Student: What is the target, and where does the binder sit on it?

Tutor: It is an octopus gamma-glutamylcyclotransferase. The binder, a nanobody, sits against several helices and the neighbouring strands and loops. All structures and outcomes here are computed predictions, unverified by measurement.

Student: The target sequence is: MTGTFFYFAFGSNLLKERLLINNKTAIFKTVAKLENYCLKFAHKSITWCGHAATIVESKHDVVWGVVYEMNTSNMDSLDKQEGVDQNIYRPIEVRVKSMNDVTYDCRTYQLLGRDFGDPSPQYKDIIVRGALASGIPNDYIEFLKSIPDNGNKKKVPIYDEILSLLENSK

The starting nanobody is: QVQLVETGGGLVQPGGSLKLSCAASGSDLPINLMGWYRQAPGKQRELVATMSYYGLIDSEDSVKGRFTISRDNAKNTVYLQMNSLKPEDTAVYYCNAQIWTFFGTEYWGQGTQVTVSS

Predicted structure:
């Protein structure tokens, strides 16, 4: 039997155009919050030239993100994209709540390592663009903008690709 | 797991031309970025040109107008047409490939020598 599952994104996949590069069947469902977690950045990414987004348990904190509905047939592909088979991210199940208090049980991904550091400015910009485009609360967007970055000045080819896709969005 | 095989290097006179080729094998995912770097003796490896799967190009200013990058996505192959070669272009040329998973994976070829000498 084929079916769907919910995926909770809190990093670059807040921007639908990023997610669709590798996940053509993803359908935006809603904006939602994950309670008792905070956003952190850990483990350097070659793709982003900086530390990648993760979530860490943290009482009284909230992570805002988006819920996508995806075909169950894409779960193995999504896990591979997150490096689950390389022990980089692990899949976890979380319960998130929309602004209208509807709950969703979602698959999401948490980094195994605690090698904390800063995102690149390019990565942060994609996260902020995704948050704006999906309608995440303004207070959280101001929080995202306030996150220190690593000042990377080297080209980030995926960032350029995404910007090009946004300009050519027919 | 991804392997890159470069061909097309050699010895050429100033003003001559060469075409480099790099074929990638062993990838289950699309190769998002392919390109060329070079390293002259005693110098650091430097970008020459890259091309994304969808055709976005980046290249070093000193080779613009002389070098043309292209790729055949069906063959997972990137090419570098080098015209008007100068002694300064003498280097080992390395193929580079990136797959844009969330952390990224980068692969390098073994390199091919290009020598421009009269």

Numbering runs sequentially along each chain. How would Ser52→Tyr in the binder change its engagement with the target?

Tutor: It is predicted to weaken engagement greatly. Ser52, in CDR2, hydrogen-bonds to target Glu161, whereas the mutant has no reliable bound arrangement. A bulky ring may simply not fit here.

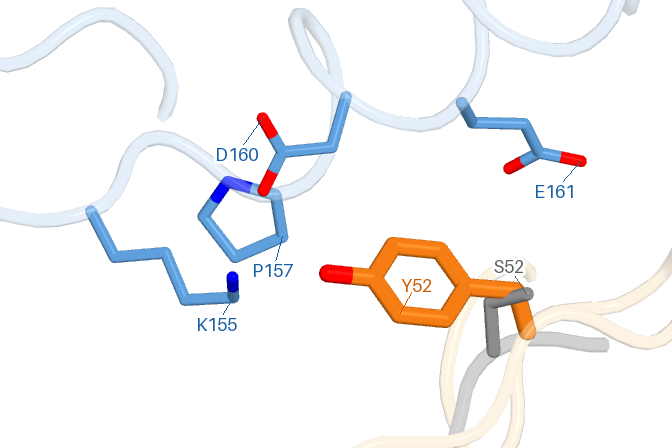
Ser52→Tyr, with the old side chain gray, the new one orange, and target Lys155, Pro157, Asp160 and Glu161 blue. Here and below, any dashes link polar atoms that lie close in one sampled model; the text goes by what most predictions agree on, which may be fewer bonds.

Student: What does Phe103→Tyr do to recognition of the target?

Tutor: Predicted recognition improves, making this the current lead. At this CDR3 position, phenylalanine rests against target His43, Ile88, Tyr89 and Leu111. Tyrosine keeps the Ile88 contact and backbone hydrogen bonds to target Ser45 and Ile46, but loses the one to Thr47. These contacts do not explain the gain.

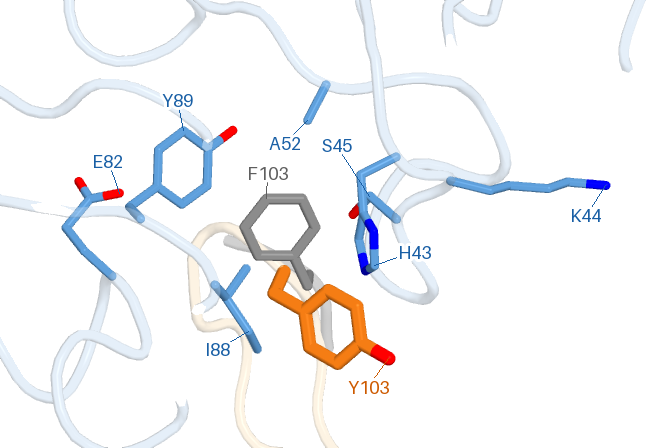
Phe103→Tyr beside target His43, Ser45, Ile88 and Tyr89.

Student: Is the Tyr54→Arg mutant worse at binding than the current lead?

Tutor: No, it is predicted to be better, and it is carried forward. In CDR2, Tyr54 hydrogen-bonds to target Lys24 and lies against Glu161. Arginine gives up the Lys24 bond but forms a salt bridge with target Glu161, hydrogen-bonds to Ser164 and touches Leu165. A long, positive side chain probably suits this acidic helix.

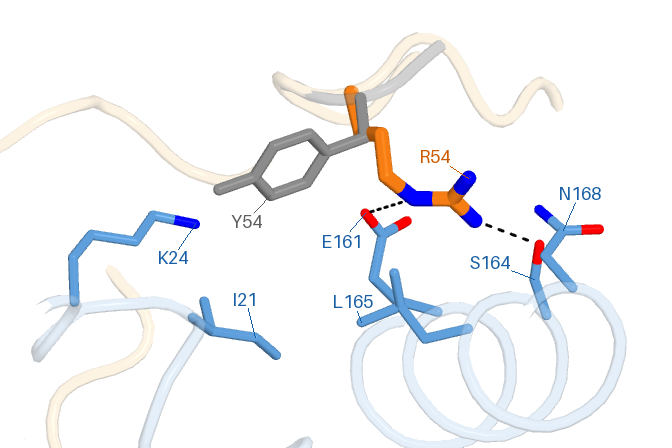
Tyr54→Arg beside target Lys24, Glu161, Ser164 and Leu165.

Student: How would Asn32→Pro change engagement?

Tutor: It weakens modelled engagement. Asn32, in CDR1, hydrogen-bonds to target Asn22, while proline finds no lasting partner. Salt bridges from binder Asp28 and Asp58 to target Lys80 and Lys155 also disappear. Despite some new packing elsewhere, the lost polar contacts probably matter more.

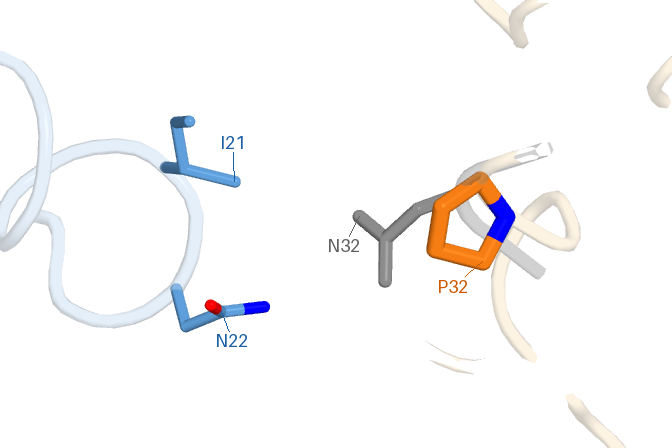
Asn32→Pro beside target Ile21 and Asn22.

Student: Can you help me understand how Leu29→Tyr affects recognition?

Tutor: Predicted recognition looks essentially the same, so leucine stays. This CDR1 leucine lies against target Lys80, and tyrosine reaches Ser77 as well, with no evident benefit.

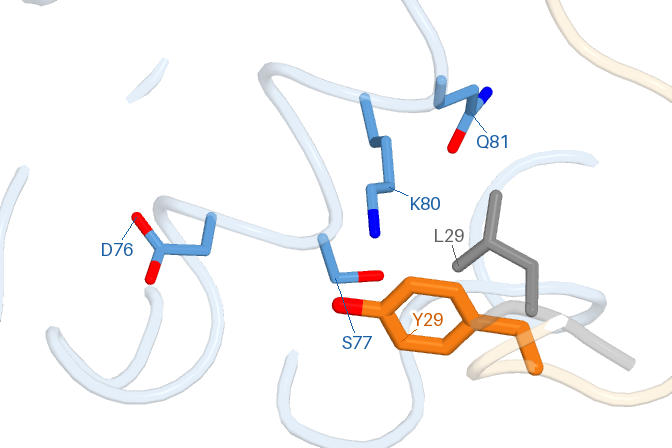
Leu29→Tyr beside target Ser77 and Lys80.

Student: Does Thr101→Phe bind worse than the current lead?

Tutor: Yes, it is predicted to be far worse. Thr101, in CDR3, makes a backbone hydrogen bond to target Thr47 and nestles against Gln81. The mutant cannot be placed on the target with confidence, perhaps because the ring crowds a closely fitted loop.

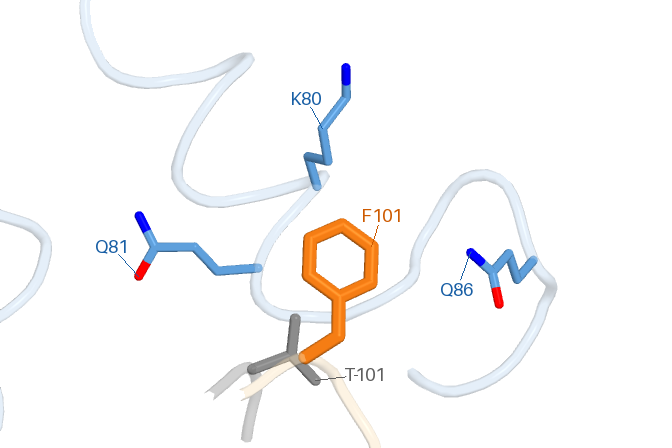
Thr101→Phe, overlaid on the earlier design's pose, beside target Lys80, Gln81 and Gln86.

Student: How would Glu106→Leu alter engagement?

Tutor: It leaves computed engagement about unchanged and is not kept. Either side chain at this CDR3 position leans on target Ile46, so the charge seems dispensable.

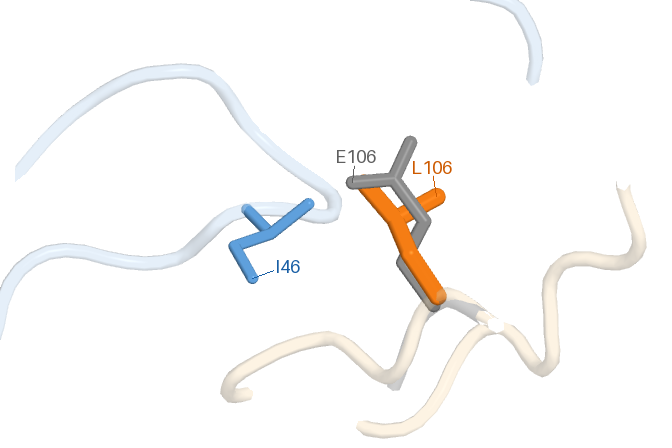
Glu106→Leu beside target Ile46.

Student: What is the effect of Tyr103→Leu on recognition?

Tutor: Recognition is predicted to improve, and Leu103 joins Arg54 in the current lead. Just before this substitution, tyrosine contacts target Glu82, Gly83 and Ile88. Leucine settles among target His43, Ser45, Ile88 and Tyr89 and restores the backbone bond to Thr47, although binder Glu106 loses its packing against target Ile46. Phenylalanine makes similar contacts, so leucine's advantage may lie in how its smaller, branched shape fits.

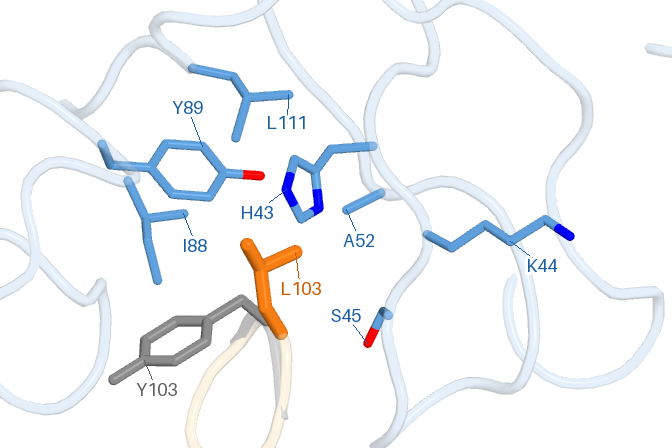
Tyr103→Leu beside target His43, Ser45, Ile88 and Tyr89.

Student: Is Ser52→Lys a worse binder than the current lead?

Tutor: Yes, far worse in the prediction. Lysine replaces serine's hydrogen bond to target Glu161 with a salt bridge and also bonds to the backbone of Pro157. However, binder Leu56 loses its hold on target Asp160 and Ser164. Making room for the long side chain may disturb its neighbours, outweighing an attractive charge pair.

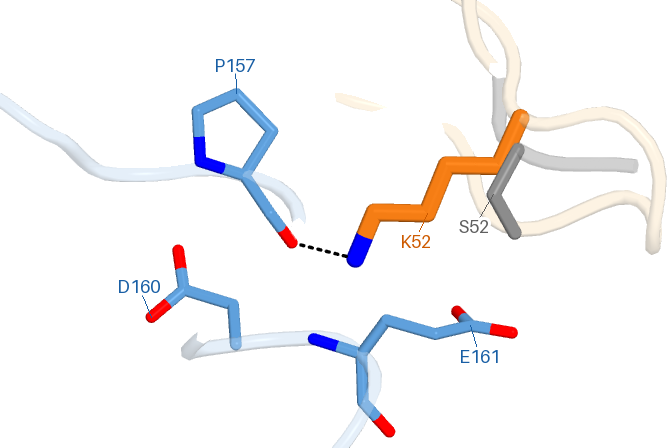
Ser52→Lys beside target Pro157, Asp160 and Glu161.

Student: How would Gly104→Ser change engagement?

Tutor: It sharply weakens predicted engagement. Gly104, in CDR3, makes a backbone hydrogen bond to target Thr47. Serine also bonds to Thr47 and presses against it, but binder Thr101 and Phe102 lose their backbone bonds to target Thr47 and Ser45, respectively. The loop probably needs glycine's tiny size or backbone freedom.

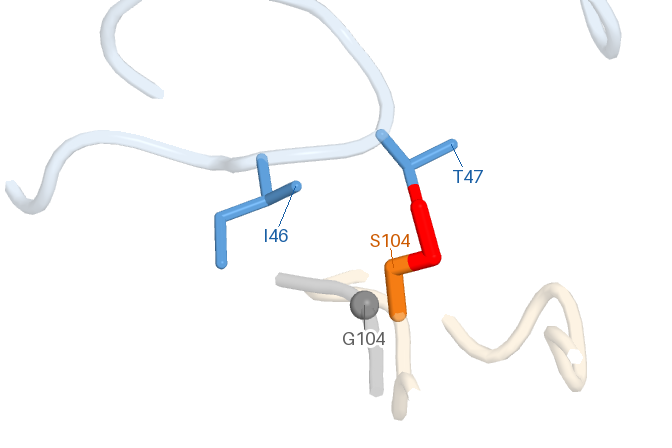
Gly104→Ser beside target Ile46 and Thr47.

Student: I wonder what Ser52→Pro does to recognition.

Tutor: Modelled recognition suffers badly. Proline has no hydroxyl to bond with target Glu161 and only grazes it. Binder Leu56 loses its packing, while binder Arg54 leaves target Leu165 and sits near the similarly charged Lys24. This suggests that Ser52 helps seat the whole of CDR2.

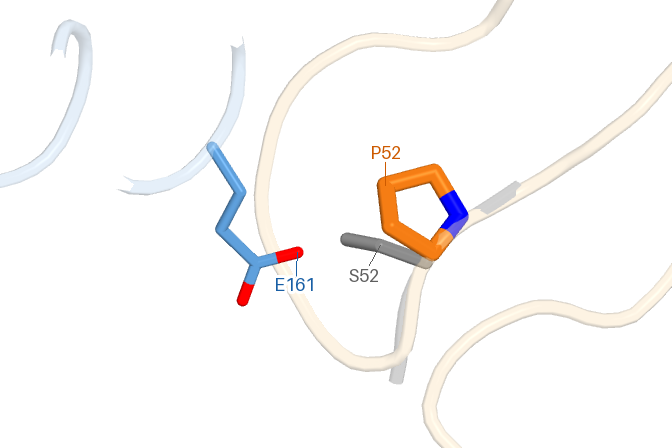
Ser52→Pro beside target Glu161.

Student: Is the Leu29→Asn mutant worse at binding?

Tutor: No, it is predicted to be about equivalent, and the current lead stands. Leu29 now only brushes target Ser77, and asparagine makes no persistent contact, so there seems little to lose.

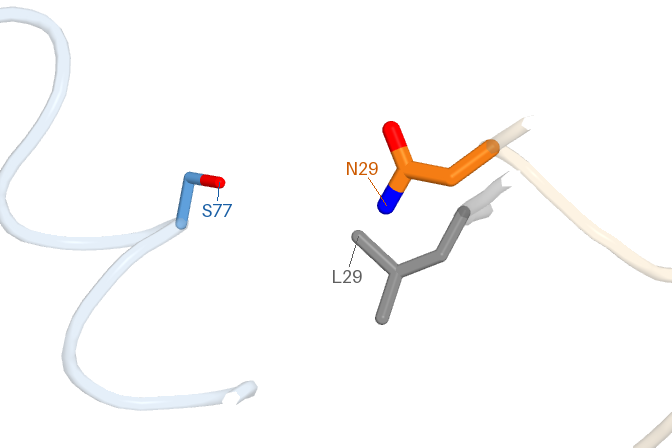
Leu29→Asn beside target Ser77.

Student: How would Leu56→Val affect engagement?

Tutor: It is expected to weaken engagement. Leu56, in CDR2, lies across target Asp160 and Ser164, while valine merely skims Glu161 and Ser164. It is also hydrophobic, but apparently too short to pack against the helix.

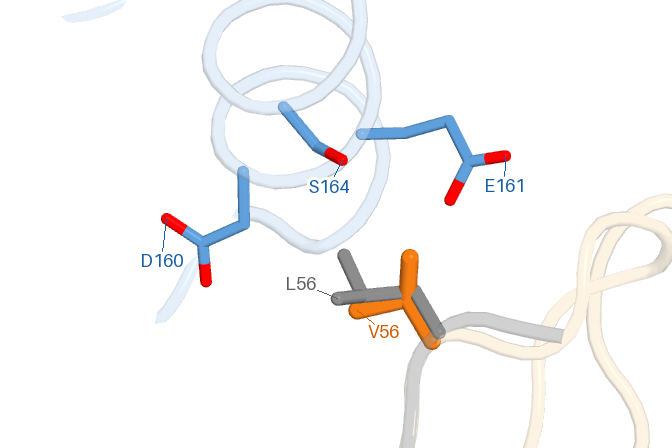
Leu56→Val beside target Asp160, Glu161 and Ser164.

Student: How does recognition respond to Glu106→Asp?

Tutor: Predicted recognition suffers. Both residues make only marginal contact with target Ile46, so the contacts offer no explanation.

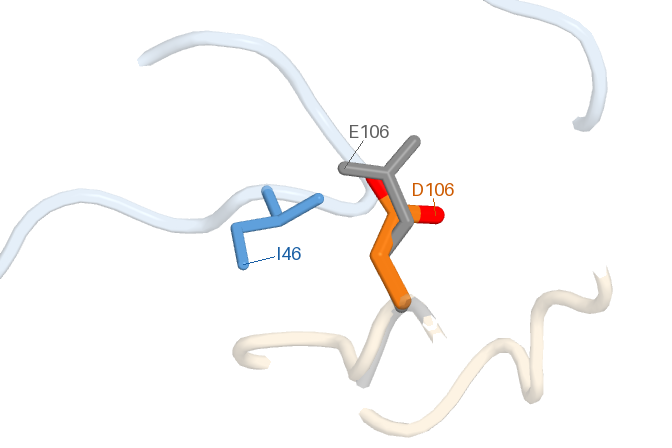
Glu106→Asp beside target Ile46.

Student: Does Leu103→Pro bind worse than the current lead?

Tutor: Yes, computed binding is worse. Proline keeps target Ile88 and the backbone bond to Ile46, but loses leucine's other packing and its bonds to Ser45 and Thr47. Binder Gly104 also loses its bond to target Thr47. Proline's rigid ring and missing backbone NH probably suit this network poorly.

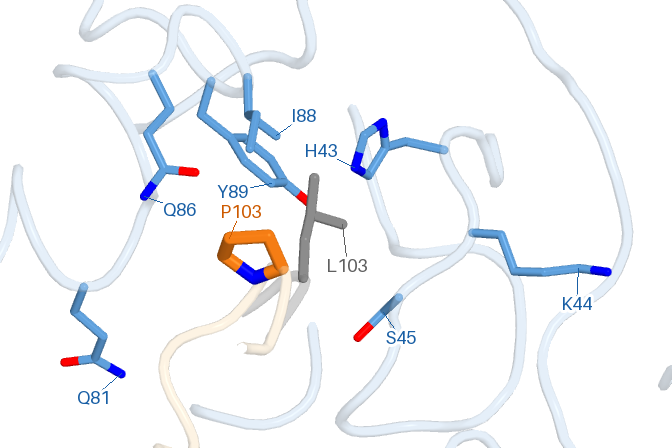
Leu103→Pro beside target His43, Ser45, Ile88 and Tyr89.

Student: How would Leu56→Asn change engagement?

Tutor: It weakens modelled engagement. Asparagine trades leucine's packing against target Asp160 and Ser164 for a hydrogen bond to Glu161. Together with valine, it suggests that covering this patch is worth more than giving Glu161 another partner.

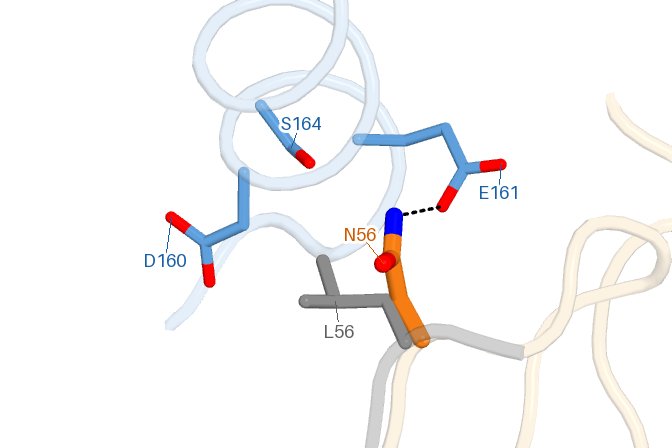
Leu56→Asn beside target Asp160, Glu161 and Ser164.

Student: What does Leu103→Lys mean for recognition?

Tutor: Recognition is predicted to suffer greatly. Lysine retains contact with target His43 and Ile88 and backbone bonds with Ile46 and Thr47, but loses Ser45 and Tyr89. Placing a charge in this largely nonpolar pocket is probably costly.

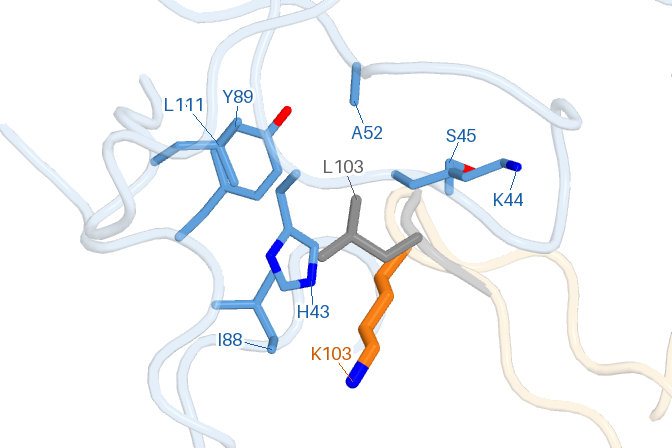
Leu103→Lys beside target His43, Ser45, Ile88 and Tyr89.

Student: Is Asp28→Gln worse at binding than the current lead?

Tutor: No, predicted binding is roughly equivalent, so aspartate stays. Its salt bridge from CDR1 to target Lys80 becomes a hydrogen bond, which seems to serve about as well.

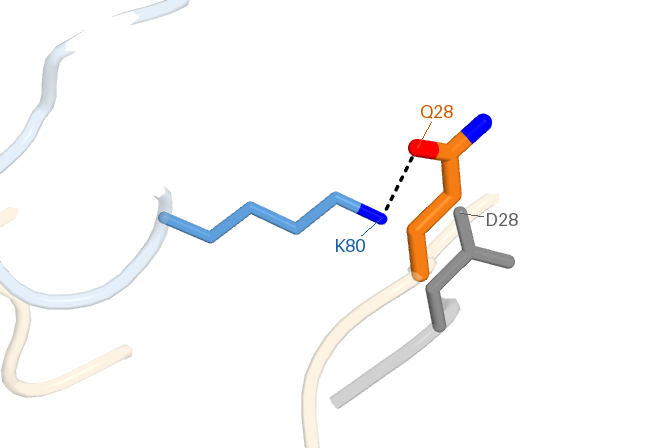
Asp28→Gln beside target Lys80.

Student: Which design comes out best overall?

Tutor: The one carrying Tyr54→Arg/Phe103→Leu. It is predicted to bind far better than the starting nanobody, with a confidently modelled interface.

Its sequence is: QVQLVETGGGLVQPGGSLKLSCAASGSDLPINLMGWYRQAPGKQRELVATMSYRGLIDSEDSVKGRFTISRDNAKNTVYLQMNSLKPEDTAVYYCNAQIWTFLGTEYWGQGTQVTVSS

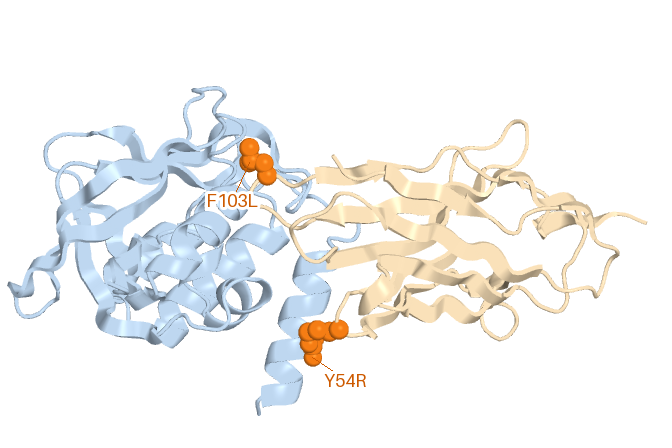
The whole final complex, with the target pale blue, the binder pale orange, and the Tyr54→Arg/Phe103→Leu side chains as orange spheres.

Student: What does this target want from a binder?

Tutor: The predictions favor two main areas of contact. In the first, CDR3 lays its backbone along target Ser45 to Thr47. Binder position 103 does best with an uncharged, hydrophobic leucine, ahead of tyrosine and then phenylalanine, with compact Thr101 and Gly104 nearby. Binder Trp100 and Phe102 also pack extensively, though no mutant tests them.

In the second, CDR2 meets the target helix around Glu161. Here the predictions favor a small hydrogen-bonding serine at binder position 52, a positive arginine at 54 and leucine's nonpolar reach at 56. Binder Leu33 and Asp58, also untested, contact target Pro157 and Lys155. Elsewhere in the binder, Asn32 is preferred to proline, positions 28 and 29 tolerate the substitutions tried, and 106 accepts leucine but fares worse with aspartate.

The predictions argue against bulk at 52 or 101, even a small side chain at 104, lysine at 103, valine or asparagine at 56, and proline at 32, 52 or 103. A new hydrogen bond or salt bridge appears to be a poor trade when it costs the packing and backbone bonds around it.